# Nanobody contacts with a Macrococcus canis capsid protein

The target was a putative minor capsid protein from Macrococcus canis, or possibly one domain of it. The site comprised a face of β-strands, the loops around it and the N-terminal segment. The binder was a 113-residue nanobody.

Target sequence: MTQLPLSFLIHEMEYHEFYGSDSWDTDLYRDPVTVKNIRFDETTVYSKDLTERKIVANGVVFVDGFHSTPILDYKEESKVYINGKKYIIVKVIPCYQPQSNTIHHYELEVV

Starting nanobody: EVQLVESGGGVVQPGGSLRLSCVASRITYRLYAMAWYRQTPGNQRDWLATIYIGDITDYADSVKGRFTVSRDNAKNTVYLQMNSLRPEDTALYYCRDNRYDYWGQGTLVTVSS

The predicted pose of the binder on its target:
Amino acid sequence: MTQLPLSFLIHEMEYHEFYGSDSWDTDLYRDPVTVKNIRFDETTVYSKDLTERKIVANGVVFVDGFHSTPILDYKEESKVYINGKKYIIVKVIPCYQPQSNTIHHYELEVV
Amino acid sequence: EVQLVESGGGVVQPGGSLRLSCVASRITYRLYAMAWYRQTPGNQRDWLATIYIGDITDYADSVKGRFTVSRDNAKNTVYLQMNSLRPEDTALYYCRDNRYDYWGQGTLVTVSS
Repeated sequence: MTQLPLSFLIHEMEYHEFYGSDSWDTDLYRDPVTVKNIRFDETTVYSKDLTERKIVANGVVFVDGFHSTPILDYKEESKVYINGKKYIIVKVIPCYQPQSNTIHHYELEVV
Repeated sequence: EVQLVESGGGVVQPGGSLRLSCVASRITYRLYAMAWYRQTPGNQRDWLATIYIGDITDYADSVKGRFTVSRDNAKNTVYLQMNSLRPEDTALYYCRDNRYDYWGQGTLVTVSS
């Protein structure tokens, strides 16, 4: 129905999907994928805890369900590179179209 | 815990206008994807409008052309401008954060002669 505007989606990222650890506790990643037409918003994300506010993320990546390519299922603990800097995905938040199960966009909280 | 507070409801004649506000209670909370719903007694909440990051908006057919959703990120506030109000628009109006299951307590709009 609607999309994030392409003029907003001015960044790209290199996505390395986490799929486990080896016997030496080294994190394992699938071959990298360049995801085009995303938006990286460097912002502080706080926990929901009313008694103690903790920083849980230092940025949010917006991935549009139409303009951002390729289409992926994102995994927590995966790493992404944006402008040469490494981040780890700590939360994947799907935002659906208002009256369907179709993804409008993802919000990926990263540290 | 974030609280969303709706305001601006009241009694208005058919054809009138109201502007509803939805304010997040915590200043550090970001309003990315926000929606308006309404509910009449005995019915499910009906989706009305959504505003996304990048100021993209979407509307239910029942209100398209009459209602406008907007926001002011500096004030952590989302608005619903309601024009050409009809008696069937009488309901309790809620805002919702689409990222999380956060709902306000609602603001009552009554459209009557």

All structures and binding outcomes were predicted by computer, not measured in the lab. Numbering runs sequentially along each chain and follows no antibody scheme. Each mutant was compared with the working design, meaning the best design up to that point.

## CDR2 and the neighbouring loops

Incorporating R30D and I53F was predicted to reduce affinity. In CDR1, R30 had hydrogen-bonded to target T43, while I53 in CDR2 had nestled against target L4, F8 and F62. The mutant could not be placed reliably. Aspartate may have been too short to reach, or phenylalanine too bulky for the hydrophobic patch.

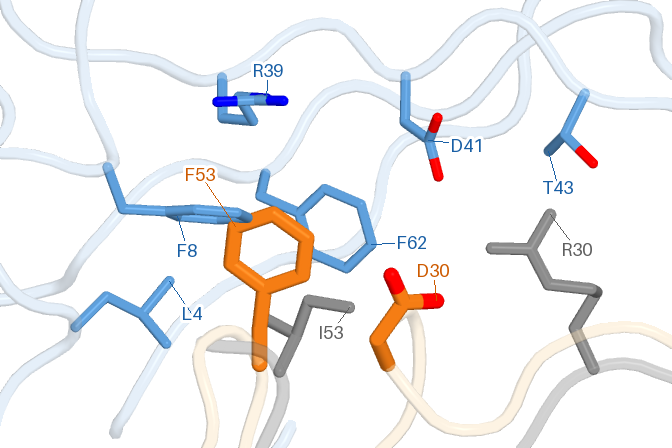
I53F and R30D laid onto the earlier pose near target L4, F8, T43 and F62, with old side chains gray, new ones orange and target residues blue. Each close-up shows one of several predicted models, with close polar atoms joined by dashes; the text goes by what most predictions agree on, which may be fewer bonds.

Our model estimated that Y52Q with Y102T greatly diminished binding. Y52 in CDR2 had rested on target C95, H104 and H105, and Y102 in CDR3 on target K48. No dependable pose emerged, but removing both rings plausibly cost packing surface.

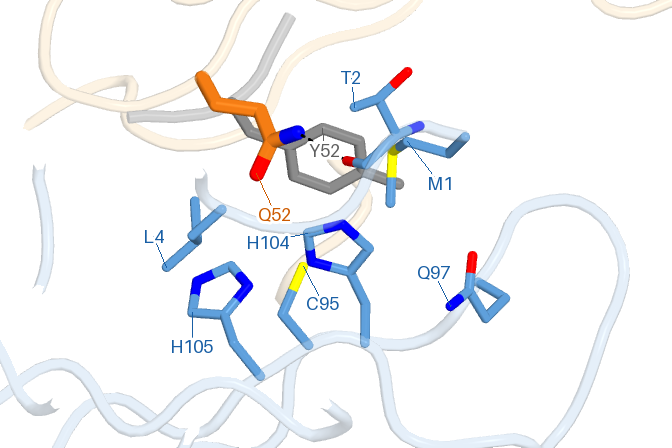
Y52Q beside target C95, H104 and H105.

When R30A, I56W and R99K were introduced, predicted binding was much weaker, and the pose was uncertain. Alanine could not supply R30's bond to target T43, and tryptophan added bulk where I56 had met target T2 and P5. In CDR3, R99 had touched target I93 and formed a salt bridge with target E107; lysine kept the charge, though perhaps not the geometry.

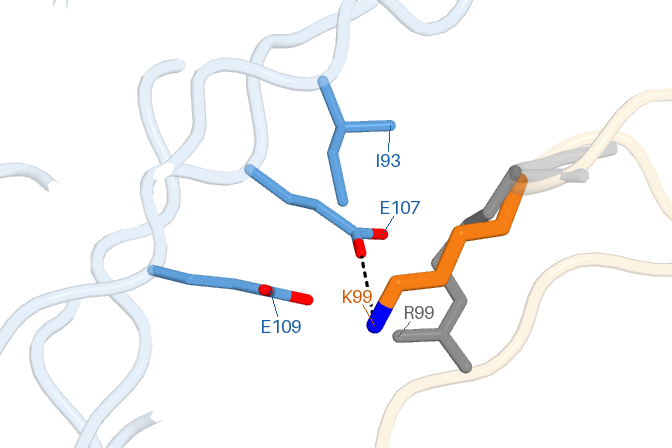
R99K near target I93, E107 and E109.

Owing to R30N, I53L and I56F, the modelled complex weakened sharply. The changes shortened the partner of target T43 and reshaped two β-branched side chains facing the target's N-terminal segment. Hydrophobicity alone may have been insufficient there, but without a reliable pose the cause stayed open. The starting nanobody remained the working design.

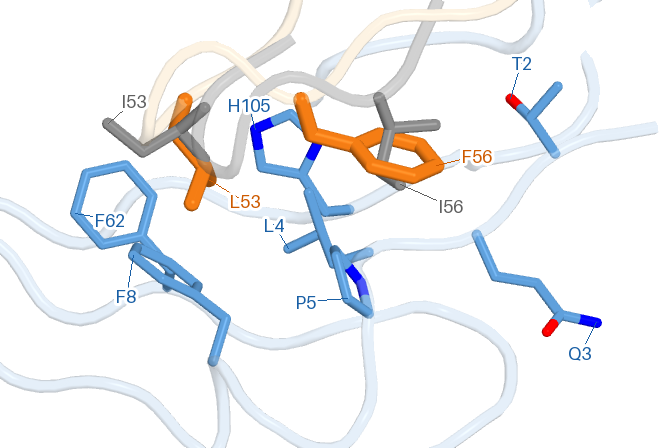
I53L and I56F among target T2, L4, P5, F8 and F62.

Incorporating G54A was predicted to boost affinity greatly. The CDR2 glycine had only grazed target F8, whereas alanine lay against both P5 and F8. Its methyl group probably filled a small hydrophobic gap and may have steadied the loop. Binder R26 also gained a hydrogen bond to the backbone of target S47. The change was carried forward.

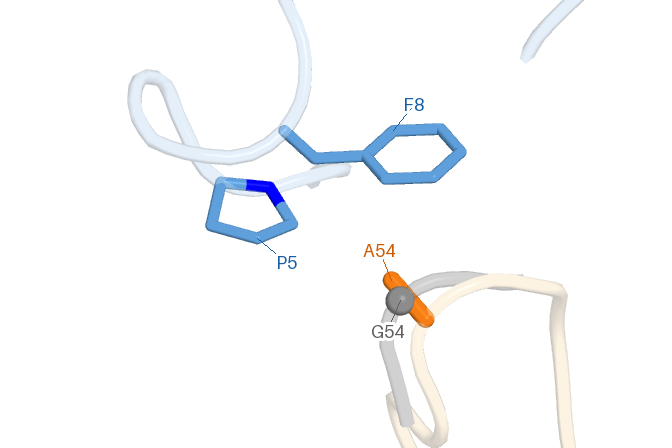
G54A beside target P5 and F8.

## The target's K48 loop and histidine pair

Our model estimated that R26F, I56V and Y100F together boosted binding, and all three were kept. In CDR1, F26 exchanged the bond to target S47 for packing along target K48, D49 and L50, where a neutral ring may suit the lysine stem and leucine. V56 retained target T2 and L4 but released P5, and F100 in CDR3 retained target I93 but released K48. Binder D58 lost a hydrogen bond to the backbone of target M1. No single change could be credited.

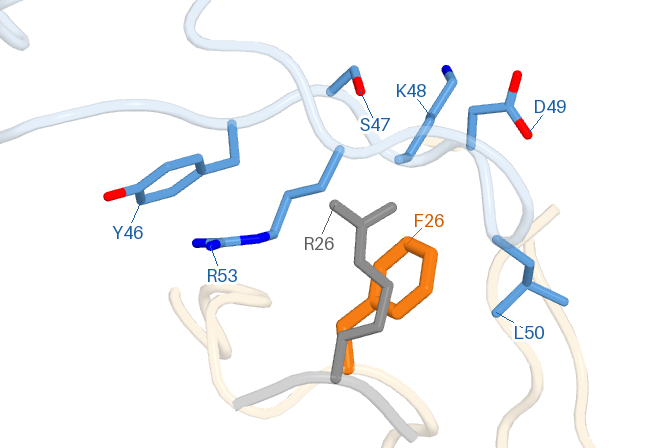
R26F along target S47, K48, D49 and L50.

When Y52R was introduced into the working design, predicted binding was severely weakened, and no convincing pose remained. The tyrosine had contacted target C95, H104 and H105 and hydrogen-bonded to the backbone of target Y96. This lone change suggested that a flexible, charged chain was a poor substitute for the ring.

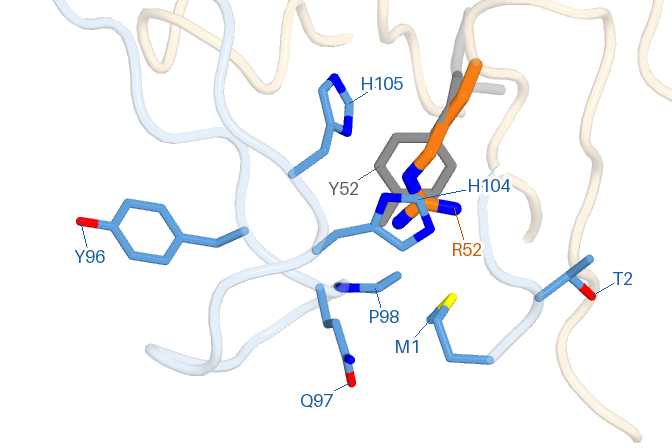
Y52R near target Y96, H104 and H105.

Owing to F26V, Y52S and A54Q, the modelled complex weakened greatly. The nanobody adopted another pose: V26 left the target's K48 loop for target I55 and V56, while S52 left the histidines for target W24 and the backbone of S23. Q54 only skimmed target S21 to S23, away from P5 and F8. Disturbing three packing sites at once probably undid the original fit.

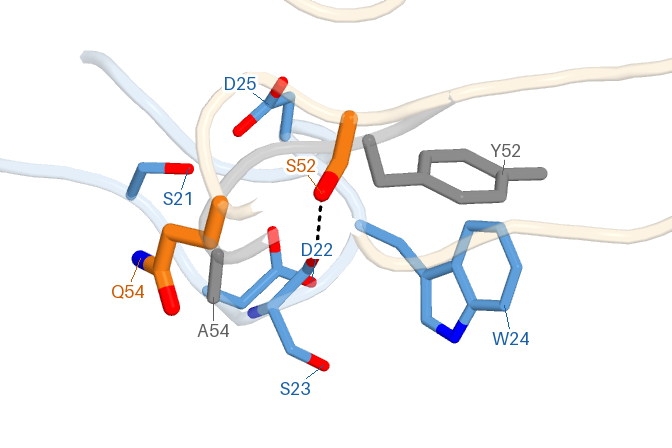
Y52S and A54Q near target S21 to D25, with the old binder laid onto the new pose.

Incorporating the reversions F26R and A54G was predicted to reduce affinity substantially. R26 bonded to the backbone of target D49 and L50 and leaned on L50, but sat close to the positive target R53. G54 gave up the packing on target F8 and scarcely reached P5. Charge repulsion and the missing methyl group could both have contributed.

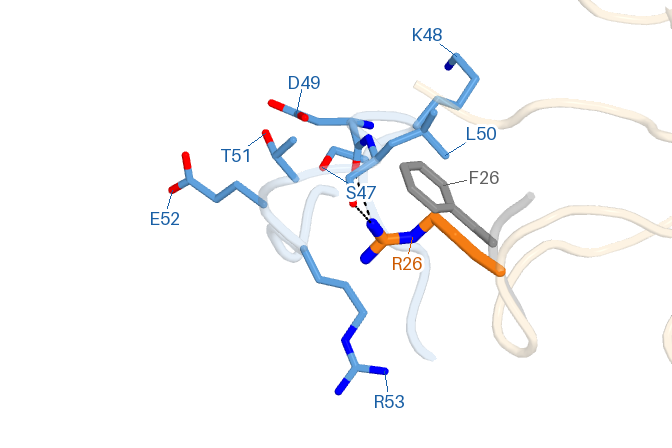
F26R beside target D49, L50 and R53.

Our model estimated that Y52S, F100V and Y102F strongly diminished binding. They removed the ring facing the target histidines, shrank the side chain on target I93 and deleted the hydroxyl of Y102, a residue that had hydrogen-bonded to target K48. The pose was too uncertain to show which loss mattered.

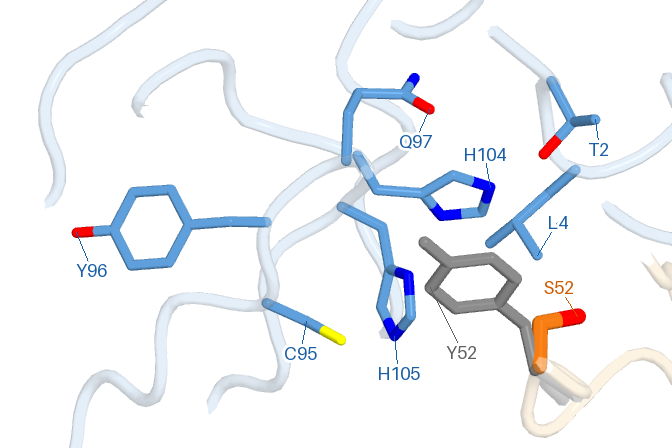
Y52S laid onto the earlier pose near target C95, Y96, H104 and H105.

When T57R and Y102H were introduced, predicted binding was essentially unchanged, and neither was adopted. CDR2 position 57 only brushed target T2 with either side chain. H102 lost the tyrosine's hold on target K48, and binder Y52 lost its bond to target Y96, while binder R30 gained packing on target T43. The contacts of Y102 thus appeared dispensable.

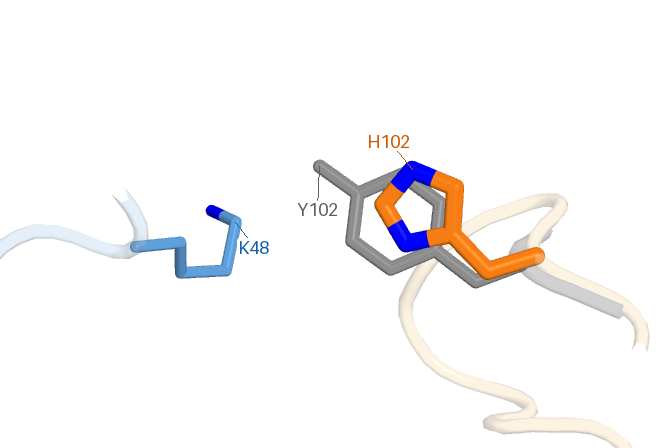
Y102H with target K48.

## The target's N-terminal segment and strand face

Owing to Y52H and A54Y, the modelled complex weakened markedly and had no trustworthy pose. Histidine offered a smaller, more polar ring to target H104 and H105. Tyrosine may have overfilled the space by target P5 and F8 that had accommodated a methyl group.

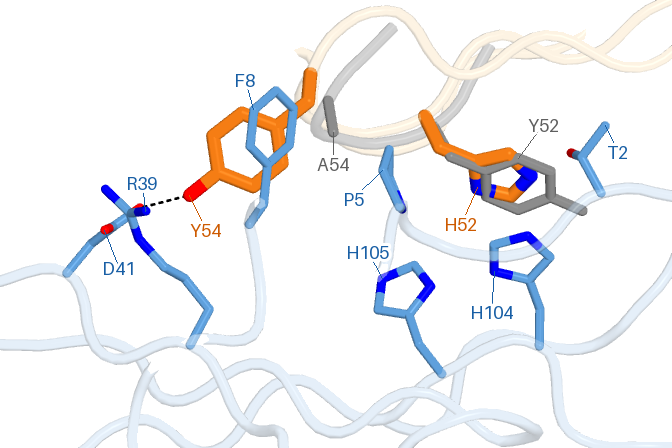
Y52H and A54Y near target P5, F8, H104 and H105.

Incorporating A54T alone was predicted to reduce affinity greatly. Threonine still met target P5 and F8, but binder I53 lost target L4, binder F26 lost target D49, and binder Y52 lost its bond to target Y96. The branched, polar side chain may have nudged CDR2 out of position.

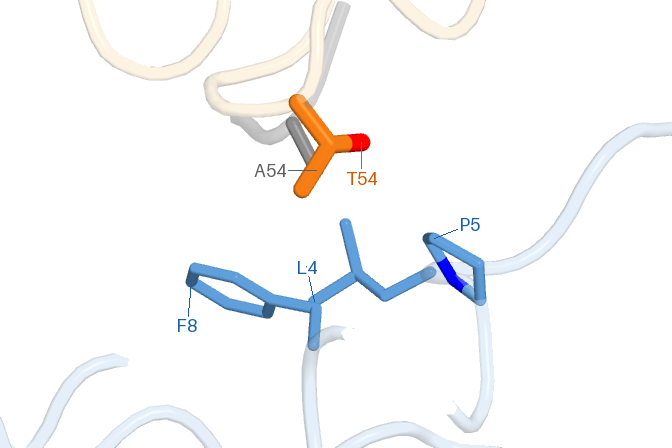
A54T beside target L4, P5 and F8.

Our model estimated that R30L with V56L did not appreciably change binding, and the working design stood. L30 traded hydrogen bonds to target T43 and the T44 backbone for packing on target V45. L56 touched target T2 and L4 as valine had. Binder Y32 gained target V60, while the contacts of binder F26 with target D49 and binder Y52 with target Y96 lapsed. Gains and losses may have balanced.

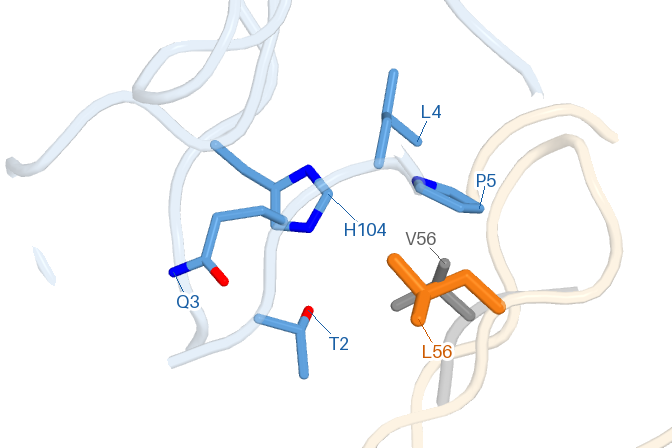
V56L near target T2, L4 and P5.

When Y32H and Y52T were introduced, predicted binding was far weaker, and the nanobody shifted. In CDR1, Y32 had covered target F62 and E107; H32 instead met target F18 and hydrogen-bonded to E77. T52 lay on target W24, away from the histidines. One or both tyrosines probably helped seat the binder on the strands.

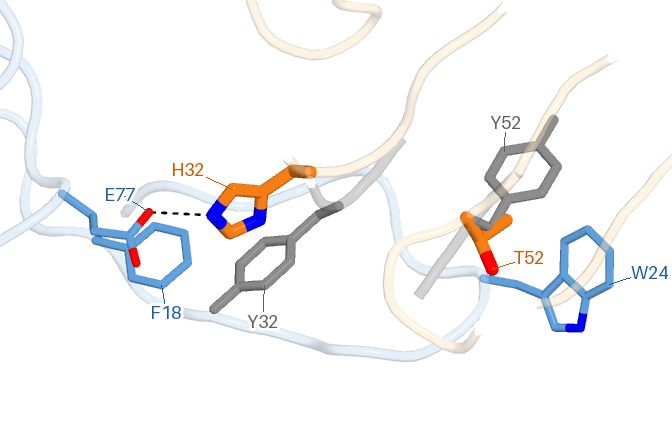
Y52T and Y32H near target F18, W24 and E77, with the old binder laid onto the new pose.

## CDR3 and the edge of CDR1

Owing to R30Q and N98Q, the modelled complex strengthened, and both changes were carried forward. Q30 gave up arginine's hydrogen bonds and only lightly touched target T43, T44 and their neighbours. In CDR3, N98 had made no consistent contact, whereas Q98 reached target C95 and P98 and bonded to the backbone of Y96. Binder Y52 relinquished target C95 and Y96, binder F26 lost target D49, and binder V56 gained target P5. The extra reach of Q98 was a plausible cause, although neither change was tested alone.

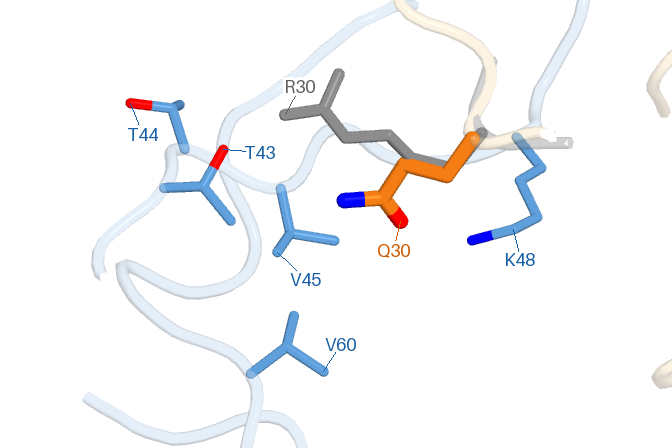
R30Q near target T43, T44, V45, K48 and V60.

Incorporating F100Y was predicted to leave affinity about the same, so phenylalanine stayed. Both rings lay against target K48 and I93, suggesting that the hydroxyl added little. In the binder framework, V2 lost its backbone bond to target K48, and Q3 lost contact with target L50.

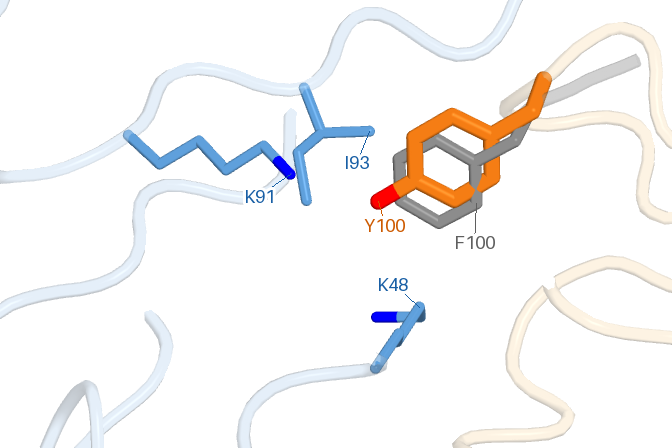
F100Y beside target K48, K91 and I93.

## The whole interface

The best design carried R26F, R30Q, G54A, I56V, N98Q and Y100F. It was predicted to bind far better than the starting nanobody, and its interface was modelled with confidence.

Final nanobody: EVQLVESGGGVVQPGGSLRLSCVASFITYQLYAMAWYRQTPGNQRDWLATIYIADVTDYADSVKGRFTVSRDNAKNTVYLQMNSLRPEDTALYYCRDQRFDYWGQGTLVTVSS

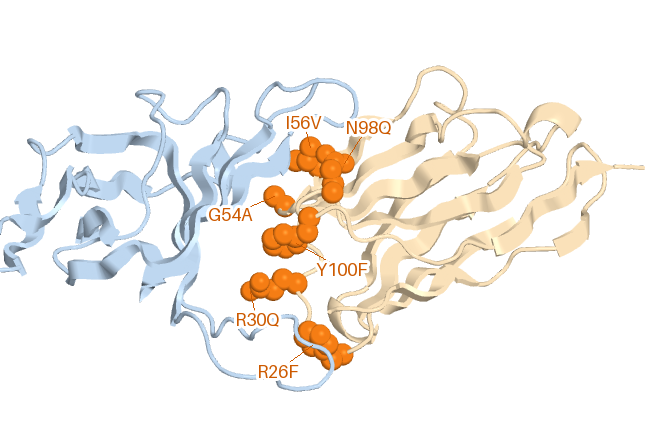
The final complex, with the target pale blue, the binder pale orange and side chains that differ from the start shown as orange spheres.

The predictions favored a compact hydrophobic CDR2 against target L4, P5 and F8. Alanine at binder position 54 had the clearest support, outperforming both glycine and threonine in single changes. Isoleucine at 53 and an aliphatic residue at 56 fitted alongside it. They also favored Y52 against the target histidines: every mutant lacking it fared far worse, although only arginine was tested alone.

Elsewhere, the favored binder placed Y32 on target F62, R99 by target E107, and either phenylalanine or tyrosine at 100 on target I93. A neutral ring at 26 and a glutamine at 98 reaching the target backbone were supported only in combination with other changes. Binder positions 30, 57 and 102 tolerated some variation. The predictions argued against replacing Y52 or enlarging A54 and, more tentatively, against aromatic bulk at 53 or 56 and a positive charge at 26 near target R53.